Scientist: The target is a glycosyltransferase 2-like domain-containing protein: MFLMDVSVIVCARNEQKYIGNCLKNLSNQTVRPEIIVVDGHSTDKTVKIARKYADKIVEDNKKGIADARNIGWKVAKGDIVAYCDADCMPHKDWVKNILRHMNGNVCVFGPLIPYEGKTKTKIGLKVWGHLFLKASSIFGYPCICTANVAFKKSVLKKHPFRYQILEDFDVGNRIRKVGKVRFYNDLYMPISTRRFKEGFHRLAFKYYLLNYLRLKTGKEMKPYF

The starting nanobody, numbered sequentially, is: QVQLQESGGGLVQAGGSLRLSCAASERIDSIDFVGWFRQGPGKEREFAAAILIILDQTYYADSVKGRFTISRDNDKNTVYLQMNSLKPDDTAVYYCAALRGKWYKDSPEPEDYDYWGQGTQVTVSS

Backbone model:
Amino acid sequence: MFLMDVSVIVCARNEQKYIGNCLKNLSNQTVRPEIIVVDGHSTDKTVKIARKYADKIVEDNKKGIADARNIGWKVAKGDIVAYCDADCMPHKDWVKNILRHMNGNVCVFGPLIPYEGKTKTKIGLKVWGHLFLKASSIFGYPCICTANVAFKKSVLKKHPFRYQILEDFDVGNRIRKVGKVRFYNDLYMPISTRRFKEGFHRLAFKYYLLNYLRLKTGKEMKPYF
Amino acid sequence: QVQLQESGGGLVQAGGSLRLSCAASERIDSIDFVGWFRQGPGKEREFAAAILIILDQTYYADSVKGRFTISRDNDKNTVYLQMNSLKPDDTAVYYCAALRGKWYKDSPEPEDYDYWGQGTQVTVSS
Repeated sequence: MFLMDVSVIVCARNEQKYIGNCLKNLSNQTVRPEIIVVDGHSTDKTVKIARKYADKIVEDNKKGIADARNIGWKVAKGDIVAYCDADCMPHKDWVKNILRHMNGNVCVFGPLIPYEGKTKTKIGLKVWGHLFLKASSIFGYPCICTANVAFKKSVLKKHPFRYQILEDFDVGNRIRKVGKVRFYNDLYMPISTRRFKEGFHRLAFKYYLLNYLRLKTGKEMKPYF
Repeated sequence: QVQLQESGGGLVQAGGSLRLSCAASERIDSIDFVGWFRQGPGKEREFAAAILIILDQTYYADSVKGRFTISRDNDKNTVYLQMNSLKPDDTAVYYCAALRGKWYKDSPEPEDYDYWGQGTQVTVSS
């Protein structure tokens, strides 16, 4: 029996309130992954909490989120690398479902599900985090999000993260040209709404639409800020 | 099981240089950290330098920063410690250590290392 090793990467900075539950859920997966924390030079108890669960803790180079995500897959031993945010609560079969779906794909992702927050923000996240992400996959320009995604590591070696914003959409667009990037409902990820401002789904859709139009006309995508 | 063999120690005048070598029994790129620790007369073992192999990131104790350089040669499965501007206070037994599996940041704690060499004596005379 051959099992592909999965490494899960959590980039975190000052996440002491959330990271414990995230990492505990990762340590309790039905298929236990290698757990890697990329620390953004936290000044709170984030690292102390992470040491209880993580197999590796590495500091980023203070060069932005793309650099931090690339450090993560570089230190990973697994052939499959997955990302989630420190305020996610992965369900017990999340890693198992990644393994089930990775064969034949270079990247898999799924819905984002709110577990807390204001009603309006939860509705916005459900619209963007499920309906829109699924639709983007159907349209052939998948809008992946590093809160809930897995890659074959070999693809990230050739097509690493770049940009400080929209880095996940950018890498998804580049790798869709070399392999299949697919959305699966059972790869859902419960996530806090704390980082999603009211109306974020409209802004996220606007940036996606603008880049979709650029890509359809043969232009390169642009990170908007 | 990783076996480590140090070499390159000896007697040197203050201000001089030495290069220590640490040969590993396994490929160096299968090891996460290789560190150098030292123990002076009547002192506890202290961190000197370490390298996180896969990222080629180096770490130094404040007492040696700017004078010591850790490097590696993957083809020879060897990690080096170039020691320049040596002081009598640098007199110690220098130990090579290796860590594989779990690690945290710069790994300066001797207790985190699983594999140790036998040590090589460095003596710096006035």

Colleague: All structures and outcomes here are computed, not measured.

Scientist: The first candidate is Q57P+Y104F. Binder Q57 hydrogen-bonds to target N61, and Y104 rests against target R51 and I57. What happens?

Colleague: The pair is predicted to be tolerated, with no real change, so the starting design remains the incumbent. Proline loses the hydrogen bond. F104 keeps both contacts, suggesting the ring matters more than its hydroxyl here.

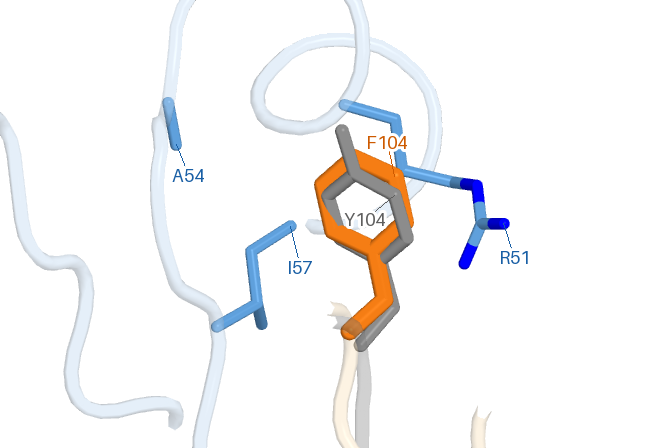
Y104F beside target R51, A54 and I57, with old side chains gray, new ones orange and target residues blue. These views use one predicted model apiece and draw its polar contacts as dashes; the text counts only contacts that most of the models share.

Scientist: And L55W+K102H+K105V? L55 touches target K74 and V75, and K102 touches target D55. K105 forms salt bridges with target D39 and E59, contacts V47 and bonds to the backbone of I57.

Colleague: Predicted affinity decreases sharply. No reliable pose emerges, so the cause is unclear.

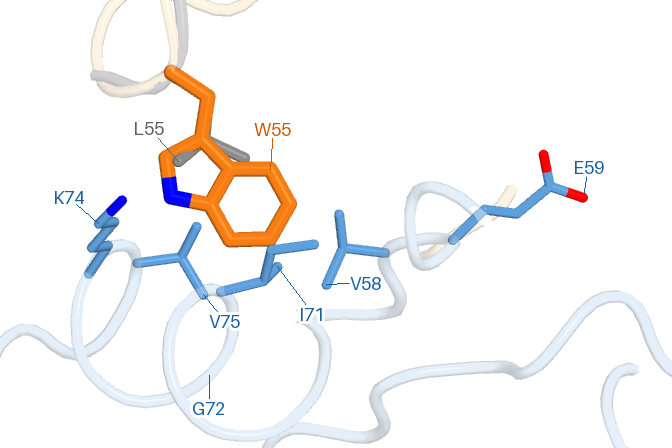
L55W overlaid on the earlier pose, near target I71, K74 and V75.

Scientist: What about I54Y+K105Y? I54 sits against target V75, and K105 again gives up its charge.

Colleague: That is computed to be highly unfavorable. The binding mode becomes uncertain; two bulky rings may simply not fit.

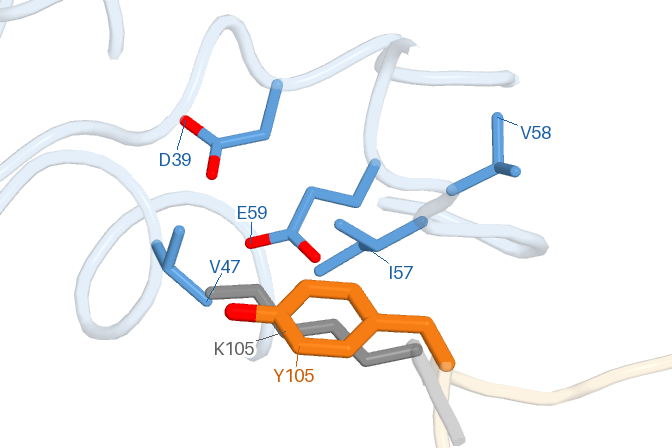
K105Y near target D39, V47 and E59.

Scientist: Next is I54A+W103F+K105I. Besides the residues just described, it replaces W103, which lies across target K56, I57, V58 and V75 and makes backbone hydrogen bonds with D55 and I57.

Colleague: The modelled interface improves, making this the incumbent. A54 still reaches target V75. F103 keeps the backbone bonds and touches target K56 and V58. I105 loses the salt bridges but keeps its backbone bond and nestles against target V47, I57 and E59. Binder D32 now pairs with target K56, and L55 reaches target I71. Smaller side chains may allow closer seating, though no single replacement can be credited.

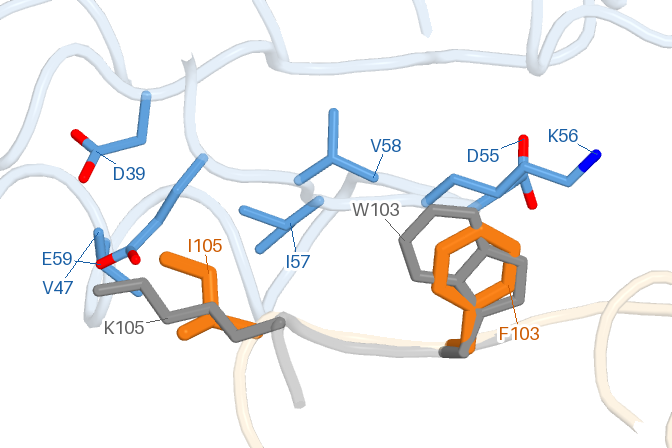
W103F and K105I among target V47, K56, I57 and V58.

Scientist: What does Q57R do? In this incumbent, Q57 has no lasting target contact.

Colleague: Predicted affinity increases, and R57 is carried forward. It hydrogen-bonds to target N61 and the backbone of E59, although F103 lets go of target V58. A long, positive hydrogen-bond donor plausibly suits this acidic stretch.

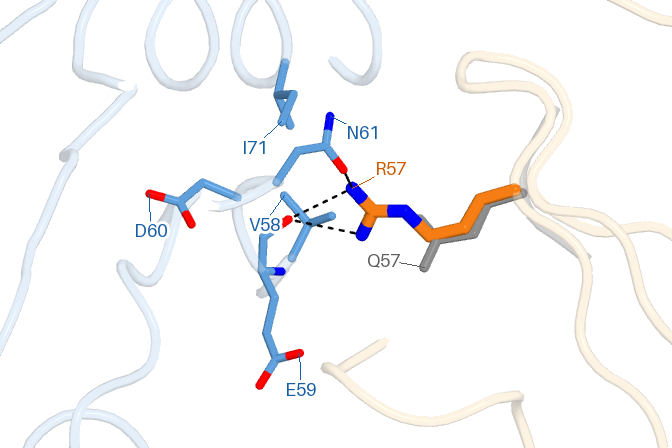
Q57R near target E59, D60 and N61.

Scientist: How does I31L+A54I fare? I31 makes no stable contact, while A54 touches target V75.

Colleague: It is predicted to be severely damaging. L31 remains out of contact. I54 touches target K74 and V75, but L55 loses target I71. The larger residue may prop the loop away, though I31L could contribute.

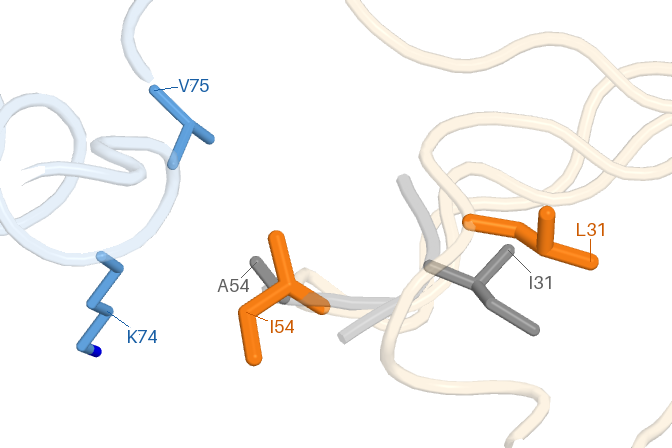
A54I and I31L, with target K74 and V75.

Scientist: Now D32K, at the binder's salt bridge with target K56?

Colleague: The modelled interface deteriorates badly, leaving no trustworthy pose. Putting lysine opposite lysine probably turns attraction into repulsion.

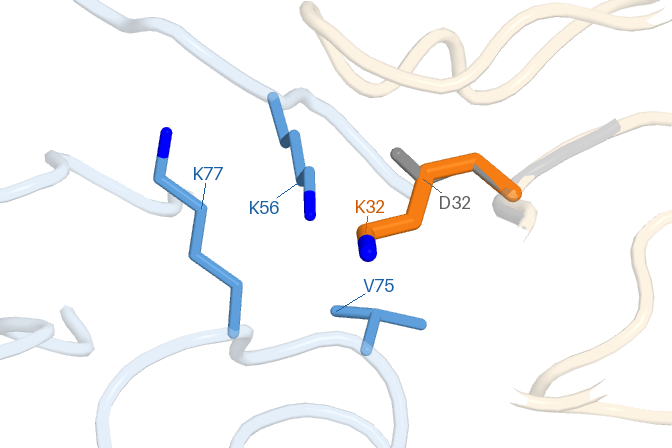
D32K overlaid on the earlier pose, near target K56 and K77.

Scientist: Consider L52I+F103I. L52 grazes target V58; F103 contacts target K56 and bonds to the backbones of D55 and I57.

Colleague: Predicted affinity decreases substantially. I52 has no persistent contact. I103 touches target K56, V58 and V75 but loses the D55 bond. Binder Y104 also loses its contact with target I57 and a hydrogen bond to the backbone of target A54. Branching near the backbone may disturb the pairing between the chains.

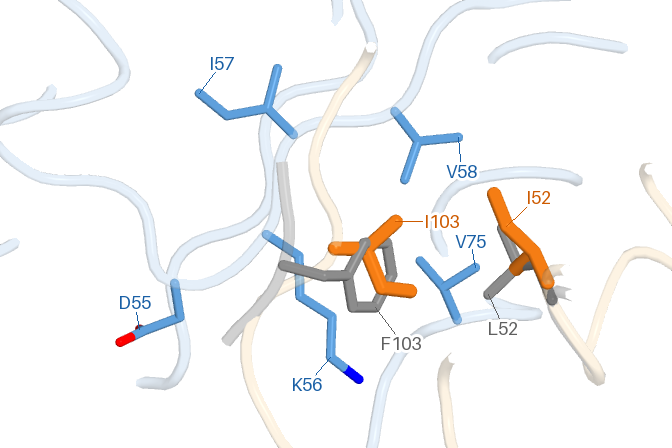
F103I and L52I, with target D55, K56, I57 and V58.

Scientist: What of Y113W? Y113, in CDR3, has no steady contact with the target.

Colleague: It is computed to be strongly unfavorable. W113 makes none either, so contacts don't explain this. Perhaps tyrosine supports the loop's shape.

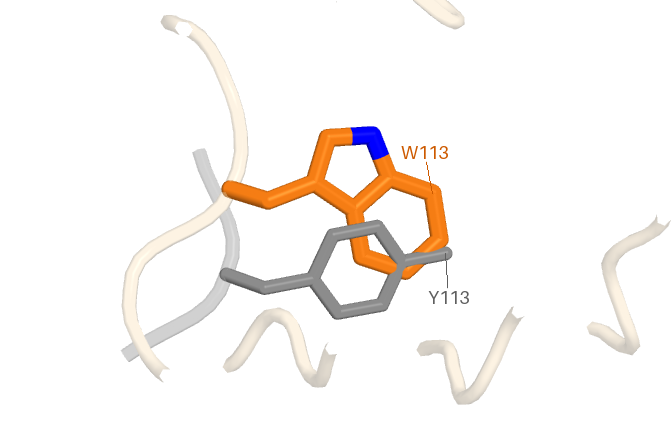
Y113W, with no target residue close enough to draw.

Scientist: And D106G+D112E? Neither CDR3 aspartate holds on to the target.

Colleague: This pair is predicted to be advantageous and becomes the incumbent. Neither new residue engages the target, but I105 gains target V58, while Y104 loses its bond to target A54. Glycine might let the loop settle differently, though the two effects aren't separated.

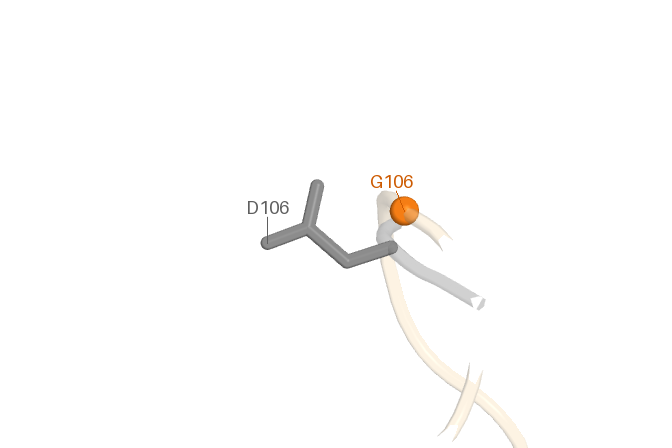
D106G, with no target residue close enough to draw.

Scientist: Then L52E+A54L+I105L? L52 brushes target V58, and A54 meets target V75. I105 touches target D39, V47, I57, V58 and E59, with a backbone bond to I57.

Colleague: The modelled interface deteriorates greatly. E52 only skims target V75, L54 still touches it, and L55 and F103 gain target V58. L105, however, loses target D39 and the backbone bond. That loss, crowding at 54 or a charge beside nonpolar residues could each be responsible.

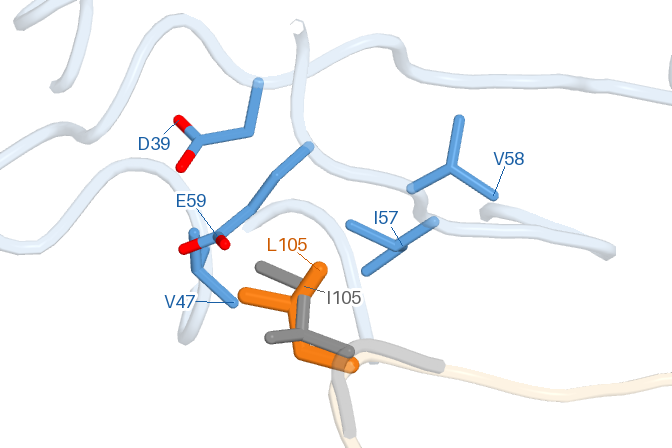
I105L among target D39, V47, I57, V58 and E59.

Scientist: How about L55W+F103W+Y104I? L55 contacts target I71, K74 and V75. F103 lies on target K56 and V75 alongside its backbone bonds, and Y104 on target R51 and I57.

Colleague: Together they are predicted to be very damaging, and no dependable pose results. The starting design accommodates W103, so W55 or the lost ring at 104 seems more suspect.

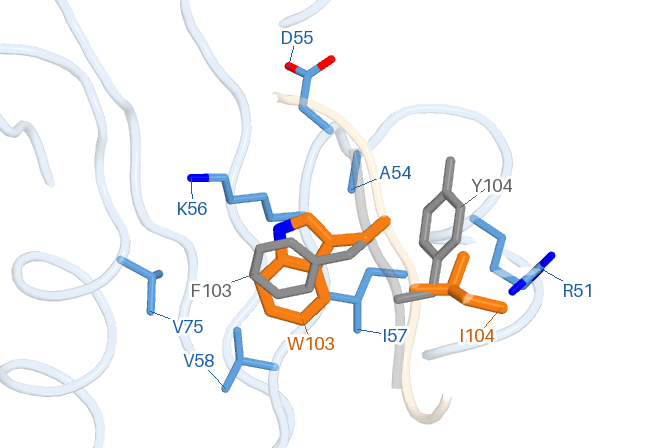
F103W and Y104I, with target R51, K56, I57 and V75.

Scientist: What happens with L55I+R57M+F103Y? L55 and F103 start with those same contacts, and R57 bonds to target E59 and N61.

Colleague: Predicted affinity decreases, though less steeply. I55 loses target I71, and M57 merely brushes the target. Y103 keeps the backbone bonds but trades target V75 for V58, which L52 also gains and I105 loses. The missing arginine bonds and I71 contact are plausible causes.

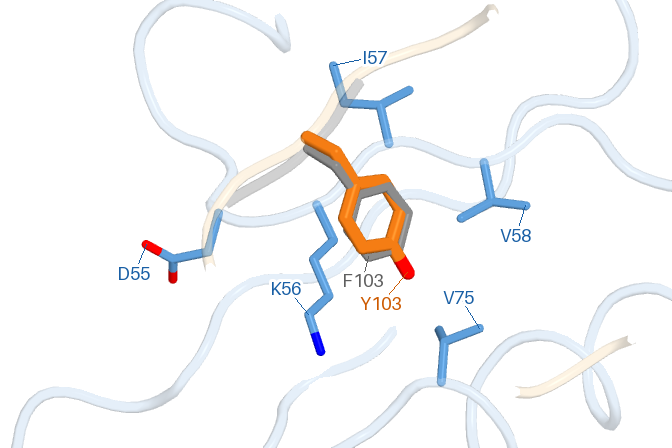
F103Y beside target K56, V58 and V75.

Scientist: And R57D alone, replacing that same donor to target E59 and N61?

Colleague: It is computed to be very unfavorable. D57 makes no lasting contact, although F103 regains target V58. Since contact-free proline is tolerated in the first candidate, repulsion from target E59 and D60 may add to the cost of the lost bonds.

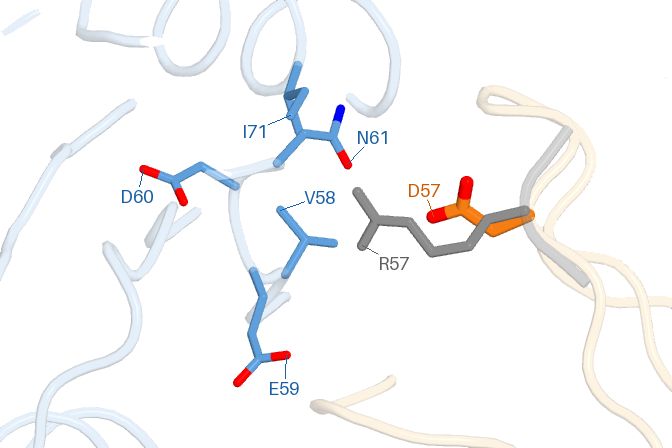
R57D near target E59, D60 and N61.

Scientist: What about A54G+K102F+Y104Q? A54 touches target V75, K102 forms a salt bridge with target D55, and Y104 covers target R51 and I57.

Colleague: Predicted affinity decreases markedly. G54 only grazes target K74, F102 contacts target I57 instead of D55, and Q104 scarcely reaches I57. I105 also loses target V58. Removing a charge pair and nonpolar packing together probably loosens the fit.

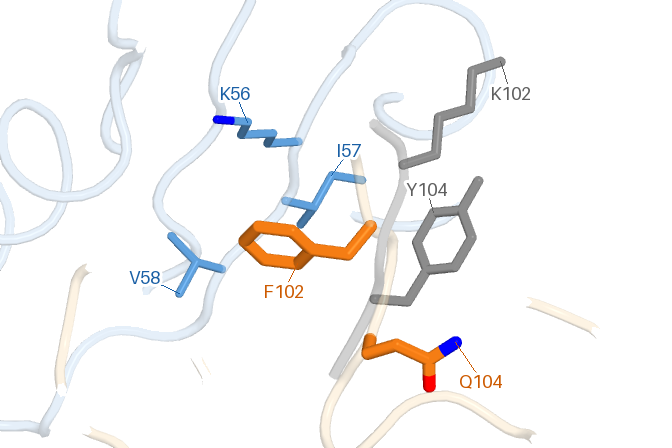
K102F and Y104Q near target K56, I57 and V58, with the old binder overlaid on the new pose.

Scientist: And L55S+I105F? L55 lies against target I71, K74 and V75, while I105 spans target D39, V47 and residues 57 to 59.

Colleague: The modelled interface deteriorates severely, with no credible pose. Serine may be too small and polar for its patch, and phenylalanine too large for its own.

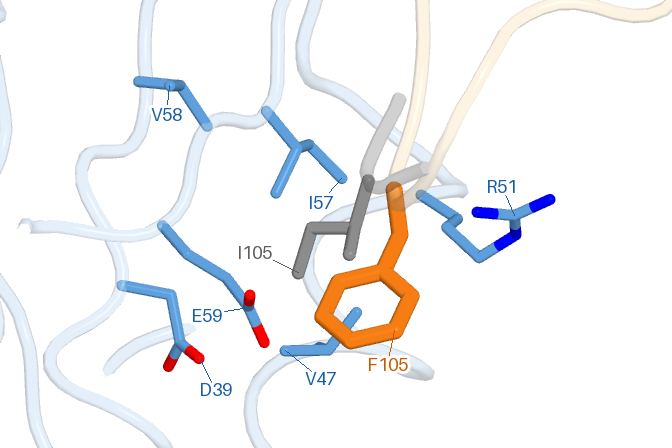
I105F among target D39, V47, I57 and E59.

Scientist: Which design comes out best overall?

Colleague: The incumbent carrying I54A+Q57R+W103F+K105I+D106G+D112E. Its predicted affinity is far above the starting design's, and its interface is modelled confidently: QVQLQESGGGLVQAGGSLRLSCAASERIDSIDFVGWFRQGPGKEREFAAAILIALDRTYYADSVKGRFTISRDNDKNTVYLQMNSLKPDDTAVYYCAALRGKFYIGSPEPEEYDYWGQGTQVTVSS

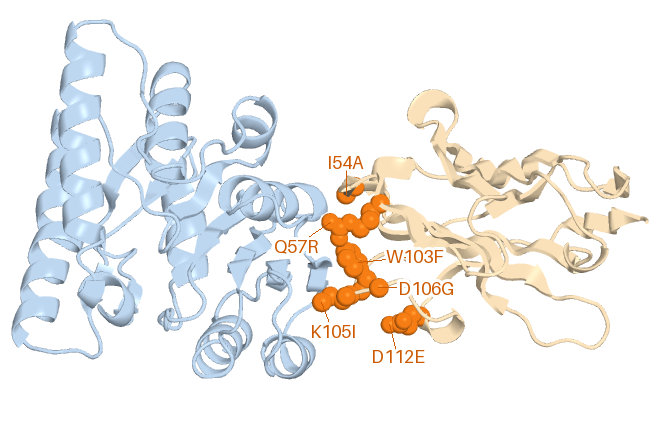
The final complex, target pale blue and binder pale orange, with changed side chains as orange spheres.

Scientist: So what does this target want from a binder?

Colleague: The predictions favor CDR3 pairing its backbone with target D55 and I57, at the edge of a strand. They favor phenylalanine at binder 103, an aromatic ring at 104 against target R51 and I57, and isoleucine at 105 reaching target V47. In CDR2, small A54 and nonpolar L55 suit the target helix bearing I71, K74 and V75.

Around that core, binder D32 pairs with target K56, K102 with target D55, and R57 bonds to target E59 and N61. G106 and E112 are favored as a pair, apparently indirectly.

The predictions argue against reversing the charge at binder 32 or 57, or putting tryptophan at 113. Bulky residues at 54, tryptophan at 55 and rings at 105 also look risky, although that evidence comes only from combined replacements.